# Reading the interface of a minibinder for a DUF4145 protein

The starting design is a 69-residue minibinder whose two helices lie against a bacterial DUF4145 domain-containing protein.

Target sequence: MPESTFFSAQQLASGLQRIVDDSLKPSSEIAPSRGEPVIYMAMVRGTRGYIEKVSHQINGTYANGWYDACAVMLRRLLETLIIECYEAHGIEKRIKDSDGNYFFLRDLVDVAIKETSWTLGRNVRSALPKLKDIGDKSAHSRRYNAHREDIDKLSREVRDVIQELLVLAKLK

Starting binder: SSRRYLRLIRFLRRLLREVKEIERALERTVRGNKDKQPSAREALARIRAAKKKIQKALRILKRAYRRSQ

The binder's first helix runs from target F6, past E79 and R76, to D68 and the loop around R142. Its second helix returns along target W66, S23 and L16. All structures and binding effects here are computed predictions, not measurements. Each mutant is built on the template, meaning the best design so far.

## Around target S23, D68 and W66

Binder R46, on the second helix, hydrogen-bonds to the backbone of target S23. What does R46Y do to binding? It is predicted to weaken binding sharply, and the mutant has no reliable bound pose. A rigid aromatic ring may fit poorly where a flexible chain lay.

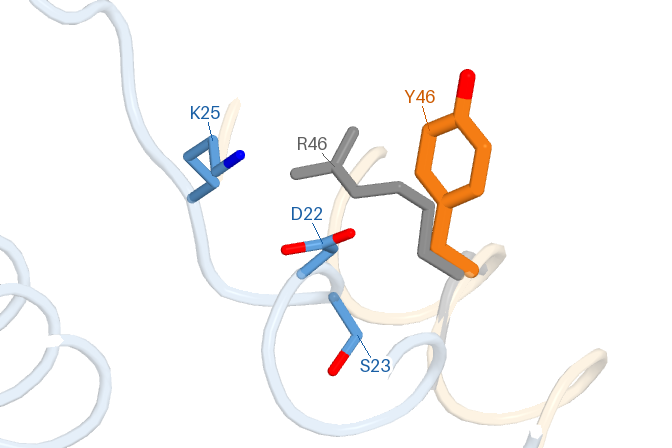
R46Y overlaid on the template's pose near target D22, S23 and K25, with the old side chain gray, the new one orange and target residues blue. Throughout, dashed lines are the polar contacts of just the one model drawn; a bond that most other predictions lack is treated as absent in the text.

Binder R28 rests against target D68 and hydrogen-bonds to the backbones of S138, S141, R142 and Y144. After R28S/R46I, which also replaces the arginine at target S23, does the binder bind more or less avidly? Far less avidly, the prediction suggests, with no convincing placement. Serine is probably too short to span that loop, though either swap could be responsible.

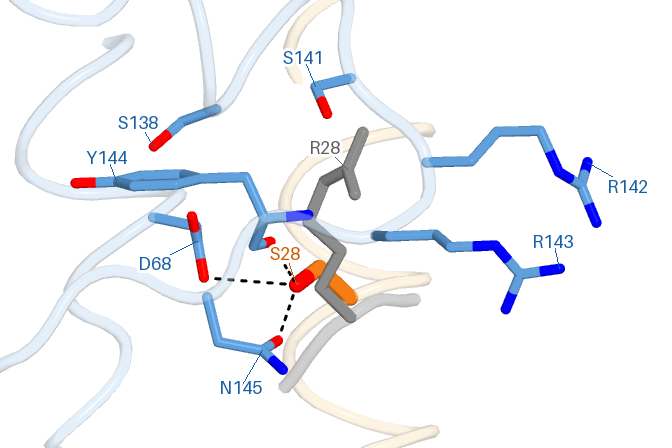
R28S beside target D68, S138 and the loop from S141 to N145.

Binder A25 nestles against target D68, A69 and V72, while binder A64 grazes target T5. Which direction does predicted affinity move with A25Q/A64P? Steeply downward, leaving the pose uncertain. Glutamine may crowd a small space and proline may disrupt the second helix, but their effects cannot be separated.

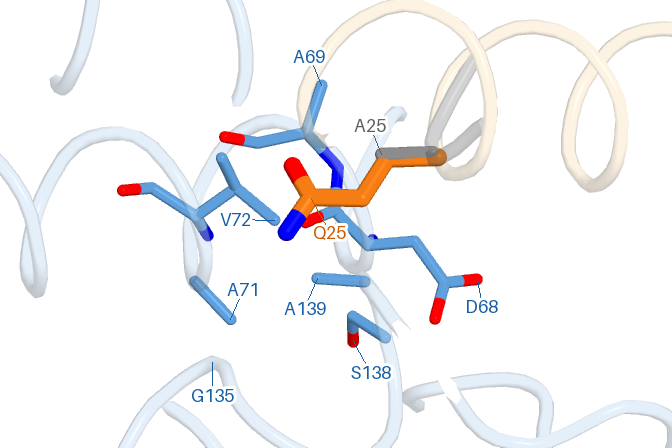
A25Q overlaid on the template's pose near target D68, A69 and V72.

Binder R4 lies against target F6, and binder A40 against target W66. What happens to affinity when R4A/A40M is introduced? Predicted affinity falls a long way, and no trustworthy complex emerges. Methionine may be too large beside the tryptophan, although trimming R4 could also contribute.

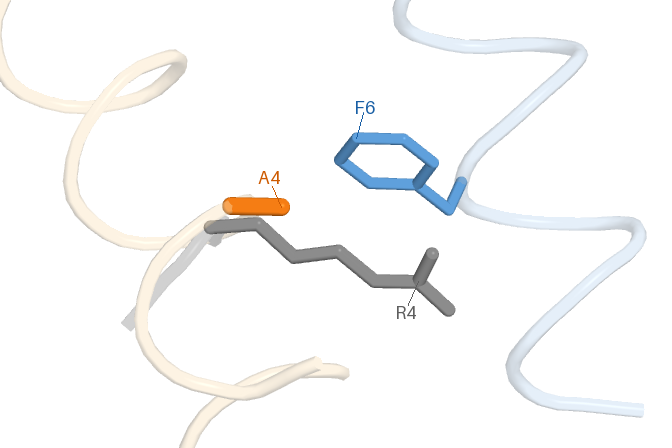
R4A beside target F6.

Binder E21 touches target A139 and hydrogen-bonds to H140. What is the net effect of E21D/A40F, which also replaces that alanine against target W66? A large net loss in modeled binding, with no dependable pose. Aspartate may fall short of the histidine, and phenylalanine may crowd W66. The starting design remains the template.

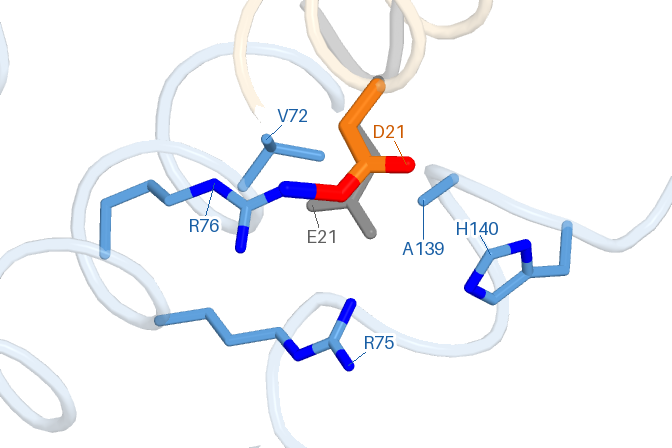
E21D near target R75, R76, A139 and H140.

## The first helix along target A139, M73 and E79

Binder R24 leans on target A139. What does R24K do to binding? It is predicted to weaken it. Lysine only skims A139, while binder L15 and L26 lose their packing against target V20 and L24, respectively. Since the charge is unchanged, side-chain shape is the likelier cause.

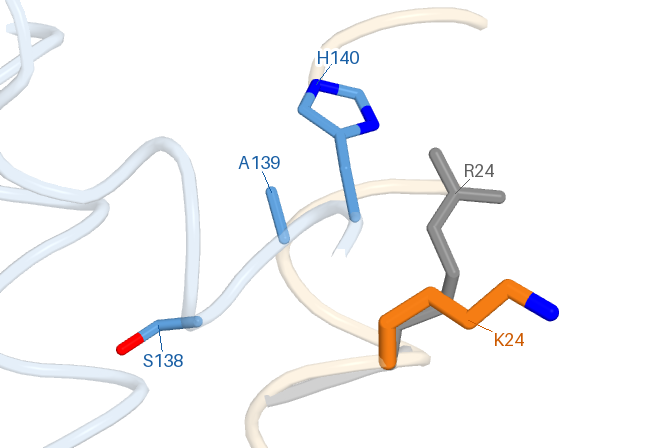
R24K beside target S138, A139 and H140.

Binder I22 sits against target L24 and M73. After I22L/R24L, which also replaces the arginine on target A139, does the binder bind more or less avidly? More avidly, by prediction, and this mutant becomes the template. Binder L22 keeps both neighbors and adds target V72, while binder L24 settles against target H140. Better nonpolar packing may outweigh the losses, which include binder E21's hydrogen bond to H140, but neither swap can take sole credit.

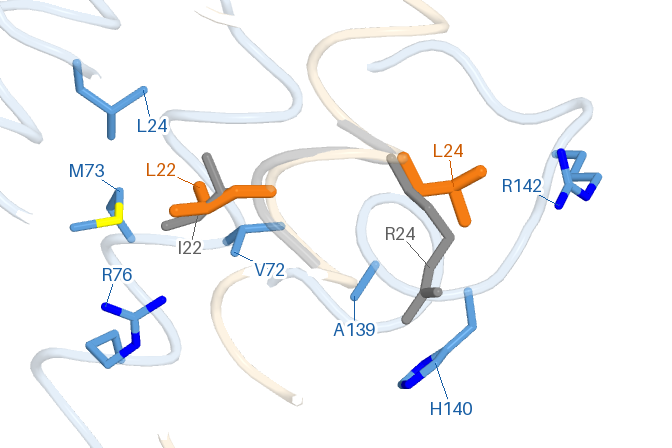
I22L/R24L among target L24, V72, M73, A139 and H140.

Binder R10 hydrogen-bonds to the backbone of target D99. Binder R14 forms a salt bridge with target E79, bonds to the Y102 backbone and lies against F104. Which direction does predicted affinity move with R10I/R14Q? Far downward. Isoleucine merely brushes target G100, and glutamine hardly reaches E79. This patch probably favors arginine's length, charge and hydrogen-bond donors at one or both positions.

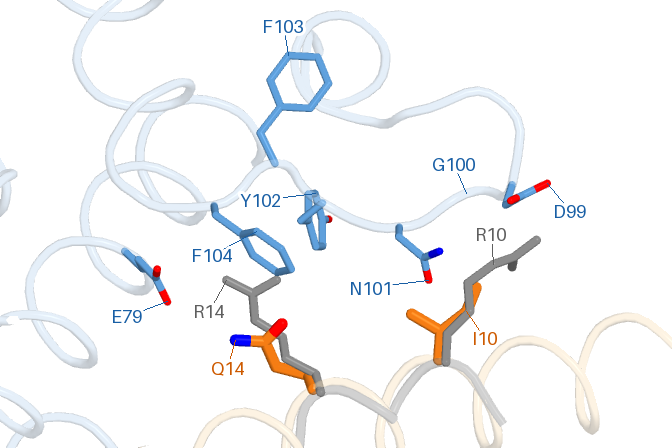
R10I/R14Q near target E79 and the loop from D99 to F104.

## Nonpolar patches at target W66, A13 and V72

Binder L26 contacts target W66, and binder A64 now just grazes target M1. What happens to affinity when L26M/A64I is introduced? Predicted affinity rises, and both swaps join the template. M26 spans target L24 and W66, whereas I64 makes no lasting target contact. Binder E21 regains its hydrogen bond to target H140, and binder Q37 gains one to W66. Methionine's flexible reach is a plausible cause, though I64 could help indirectly.

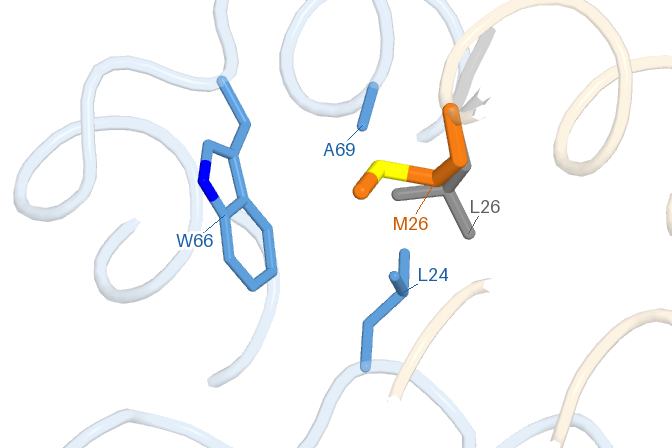
L26M among target L24, W66 and A69.

In this template, binder R4 pairs with target E3 and rests on F6, while binder L12 meets target A13. What is the net effect of R4A/L12A? A net loss in predicted binding. A4 still touches F6 but cannot form the salt bridge, and A12 only skims target L16. The missing charge pair, the smaller nonpolar surface or both may explain the loss.

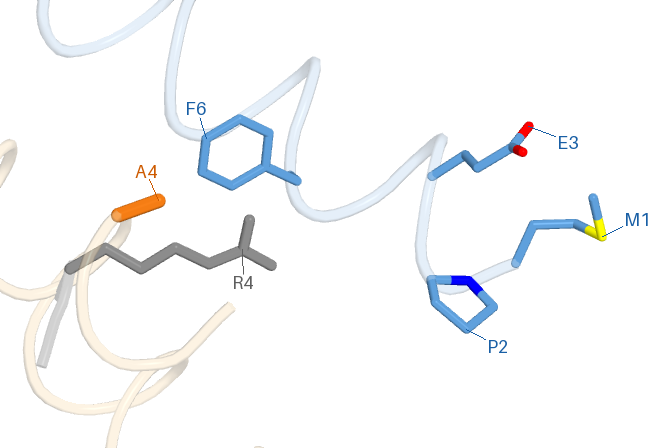
R4A near target M1, P2, E3 and F6.

Binder L22 fits against target L24, V72 and M73. After L12V/L22Q, which also shortens the leucine on target A13, does the binder bind more or less avidly? Much less avidly, as modeled. V12 shifts to target L16, and Q22 keeps target L24 and M73 but loses V72. Burying a polar amide in this greasy patch is probably costly, although valine may share the blame.

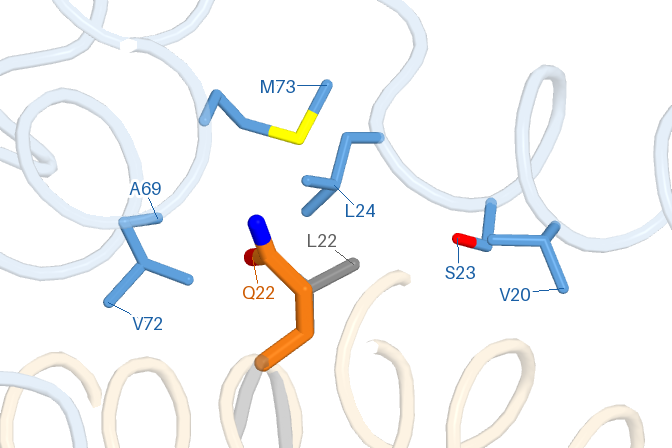
L22Q among target V20, L24, V72 and M73.

## The target's R142 loop and the S23–W66 edge

Binder R28 now forms a salt bridge with target D68 and hydrogen-bonds to the backbones of S138, S141 and Y144. Which direction does predicted affinity move with R28K? Upward, so lysine enters the template. It keeps those polar contacts, while binder E21 gains packing against target H140 and binder A25 against target A69. The smaller charged tip may let the helix seat more snugly.

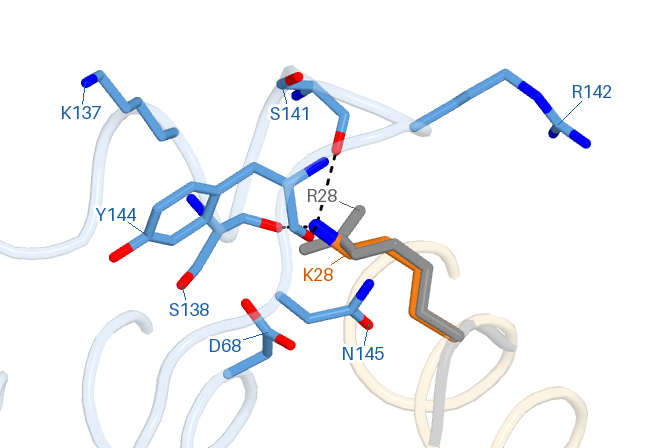
R28K beside target D68, S138, S141, R142 and Y144.

Binder R46 still bonds to the backbone of target S23, and binder L61 lightly brushes target A9. What happens to affinity when R46N/L61M is introduced? Predicted affinity holds about steady, and the template is kept. N46 makes only glancing contact with target I19 and S23, while M61 rests against A9. The S23 bond thus appears dispensable, unless methionine is offsetting its loss.

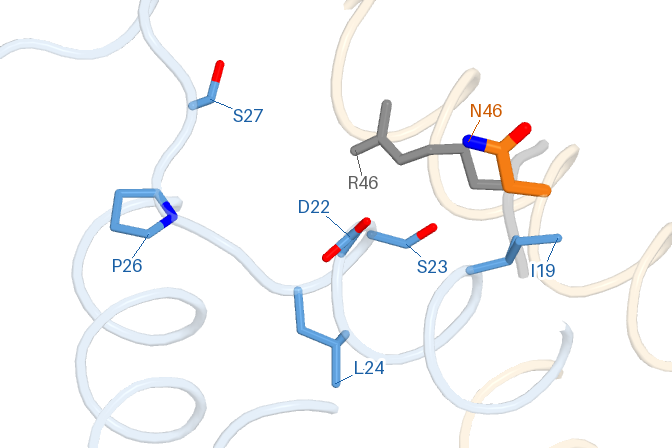
R46N near target I19, D22 and S23.

Binder K28 pairs with target D68 and donates hydrogen bonds to the nearby target backbone. What is the net effect of K28D? A net loss in computed binding. Aspartate finds salt bridges with target K137 and R143, but it sits near the like-charged D68 and gives up the backbone bonds. Binder E21 also loses its hold on target A139 and H140. The new charge pairs apparently cannot replace a well-placed positive donor.

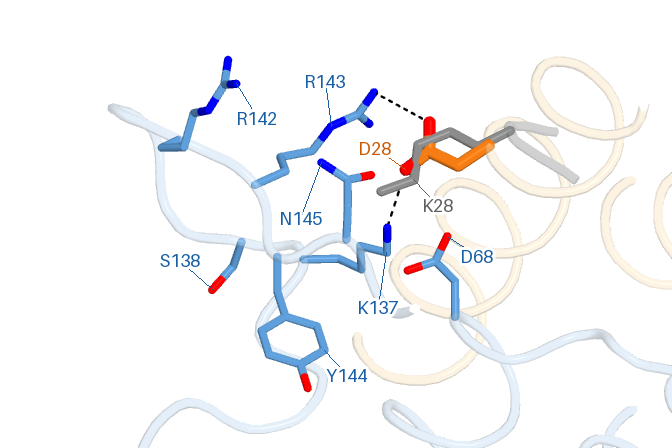
K28D among target D68, K137 and R143.

Binder Q37, in the loop between the helices, hydrogen-bonds to target W66 and the N64 backbone, while binder A43 lies against W66. What does Q37M/A43I do to binding? It is predicted to weaken binding greatly, leaving no credible pose. Methionine cannot reproduce glutamine's hydrogen bonds, and branched isoleucine may crowd the tryptophan, so either could be at fault.

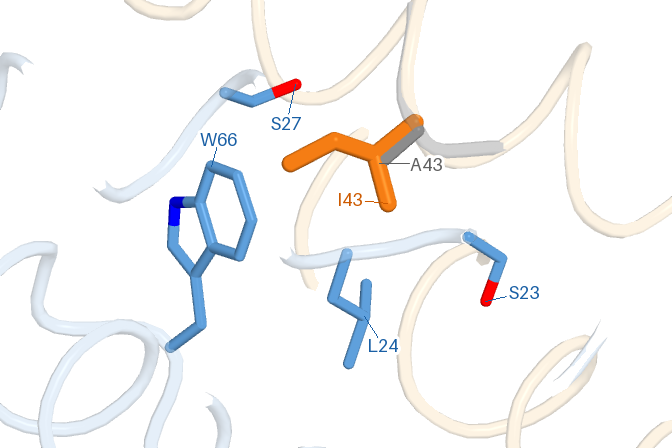
A43I overlaid on the template's pose near target S23, L24, S27 and W66.

## The whole interface

The best design overall is I22L/R24L/L26M/R28K/A64I, which is predicted to bind far better than the start.

Final binder: SSRRYLRLIRFLRRLLREVKELELAMEKTVRGNKDKQPSAREALARIRAAKKKIQKALRILKRIYRRSQ

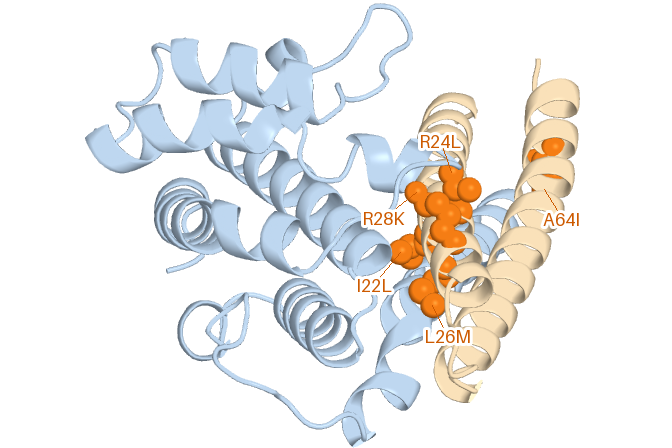
The final complex, with the target pale blue, the binder pale orange and the side chains that differ from the start as orange spheres.

The predictions favor a nonpolar face on the binder's first helix: L12 at target A13, L22 at target V72 and M73, and M26 across target L24 and W66. Binder L24 and E21 sit against target H140. Most of these preferences come from paired swaps, so the individual contributions remain uncertain.

They also favor long, positive side chains where the target offers an acid beside exposed backbone. Binder R14 serves target E79, with binder R10 bonding to the neighboring loop, and binder R4 pairs with target E3. The clearest case is binder position 28 beside target D68, where lysine is predicted to outperform both arginine and aspartate.

Close to the target surface, the predictions favor keeping alanine at binder positions 25, 40 and 43, along with a hydrogen-bonding Q37. They argue against bulky side chains at those alanines, tyrosine at 46, lysine at 24, a polar residue at 22, negative charge at 28 and proline within the second helix.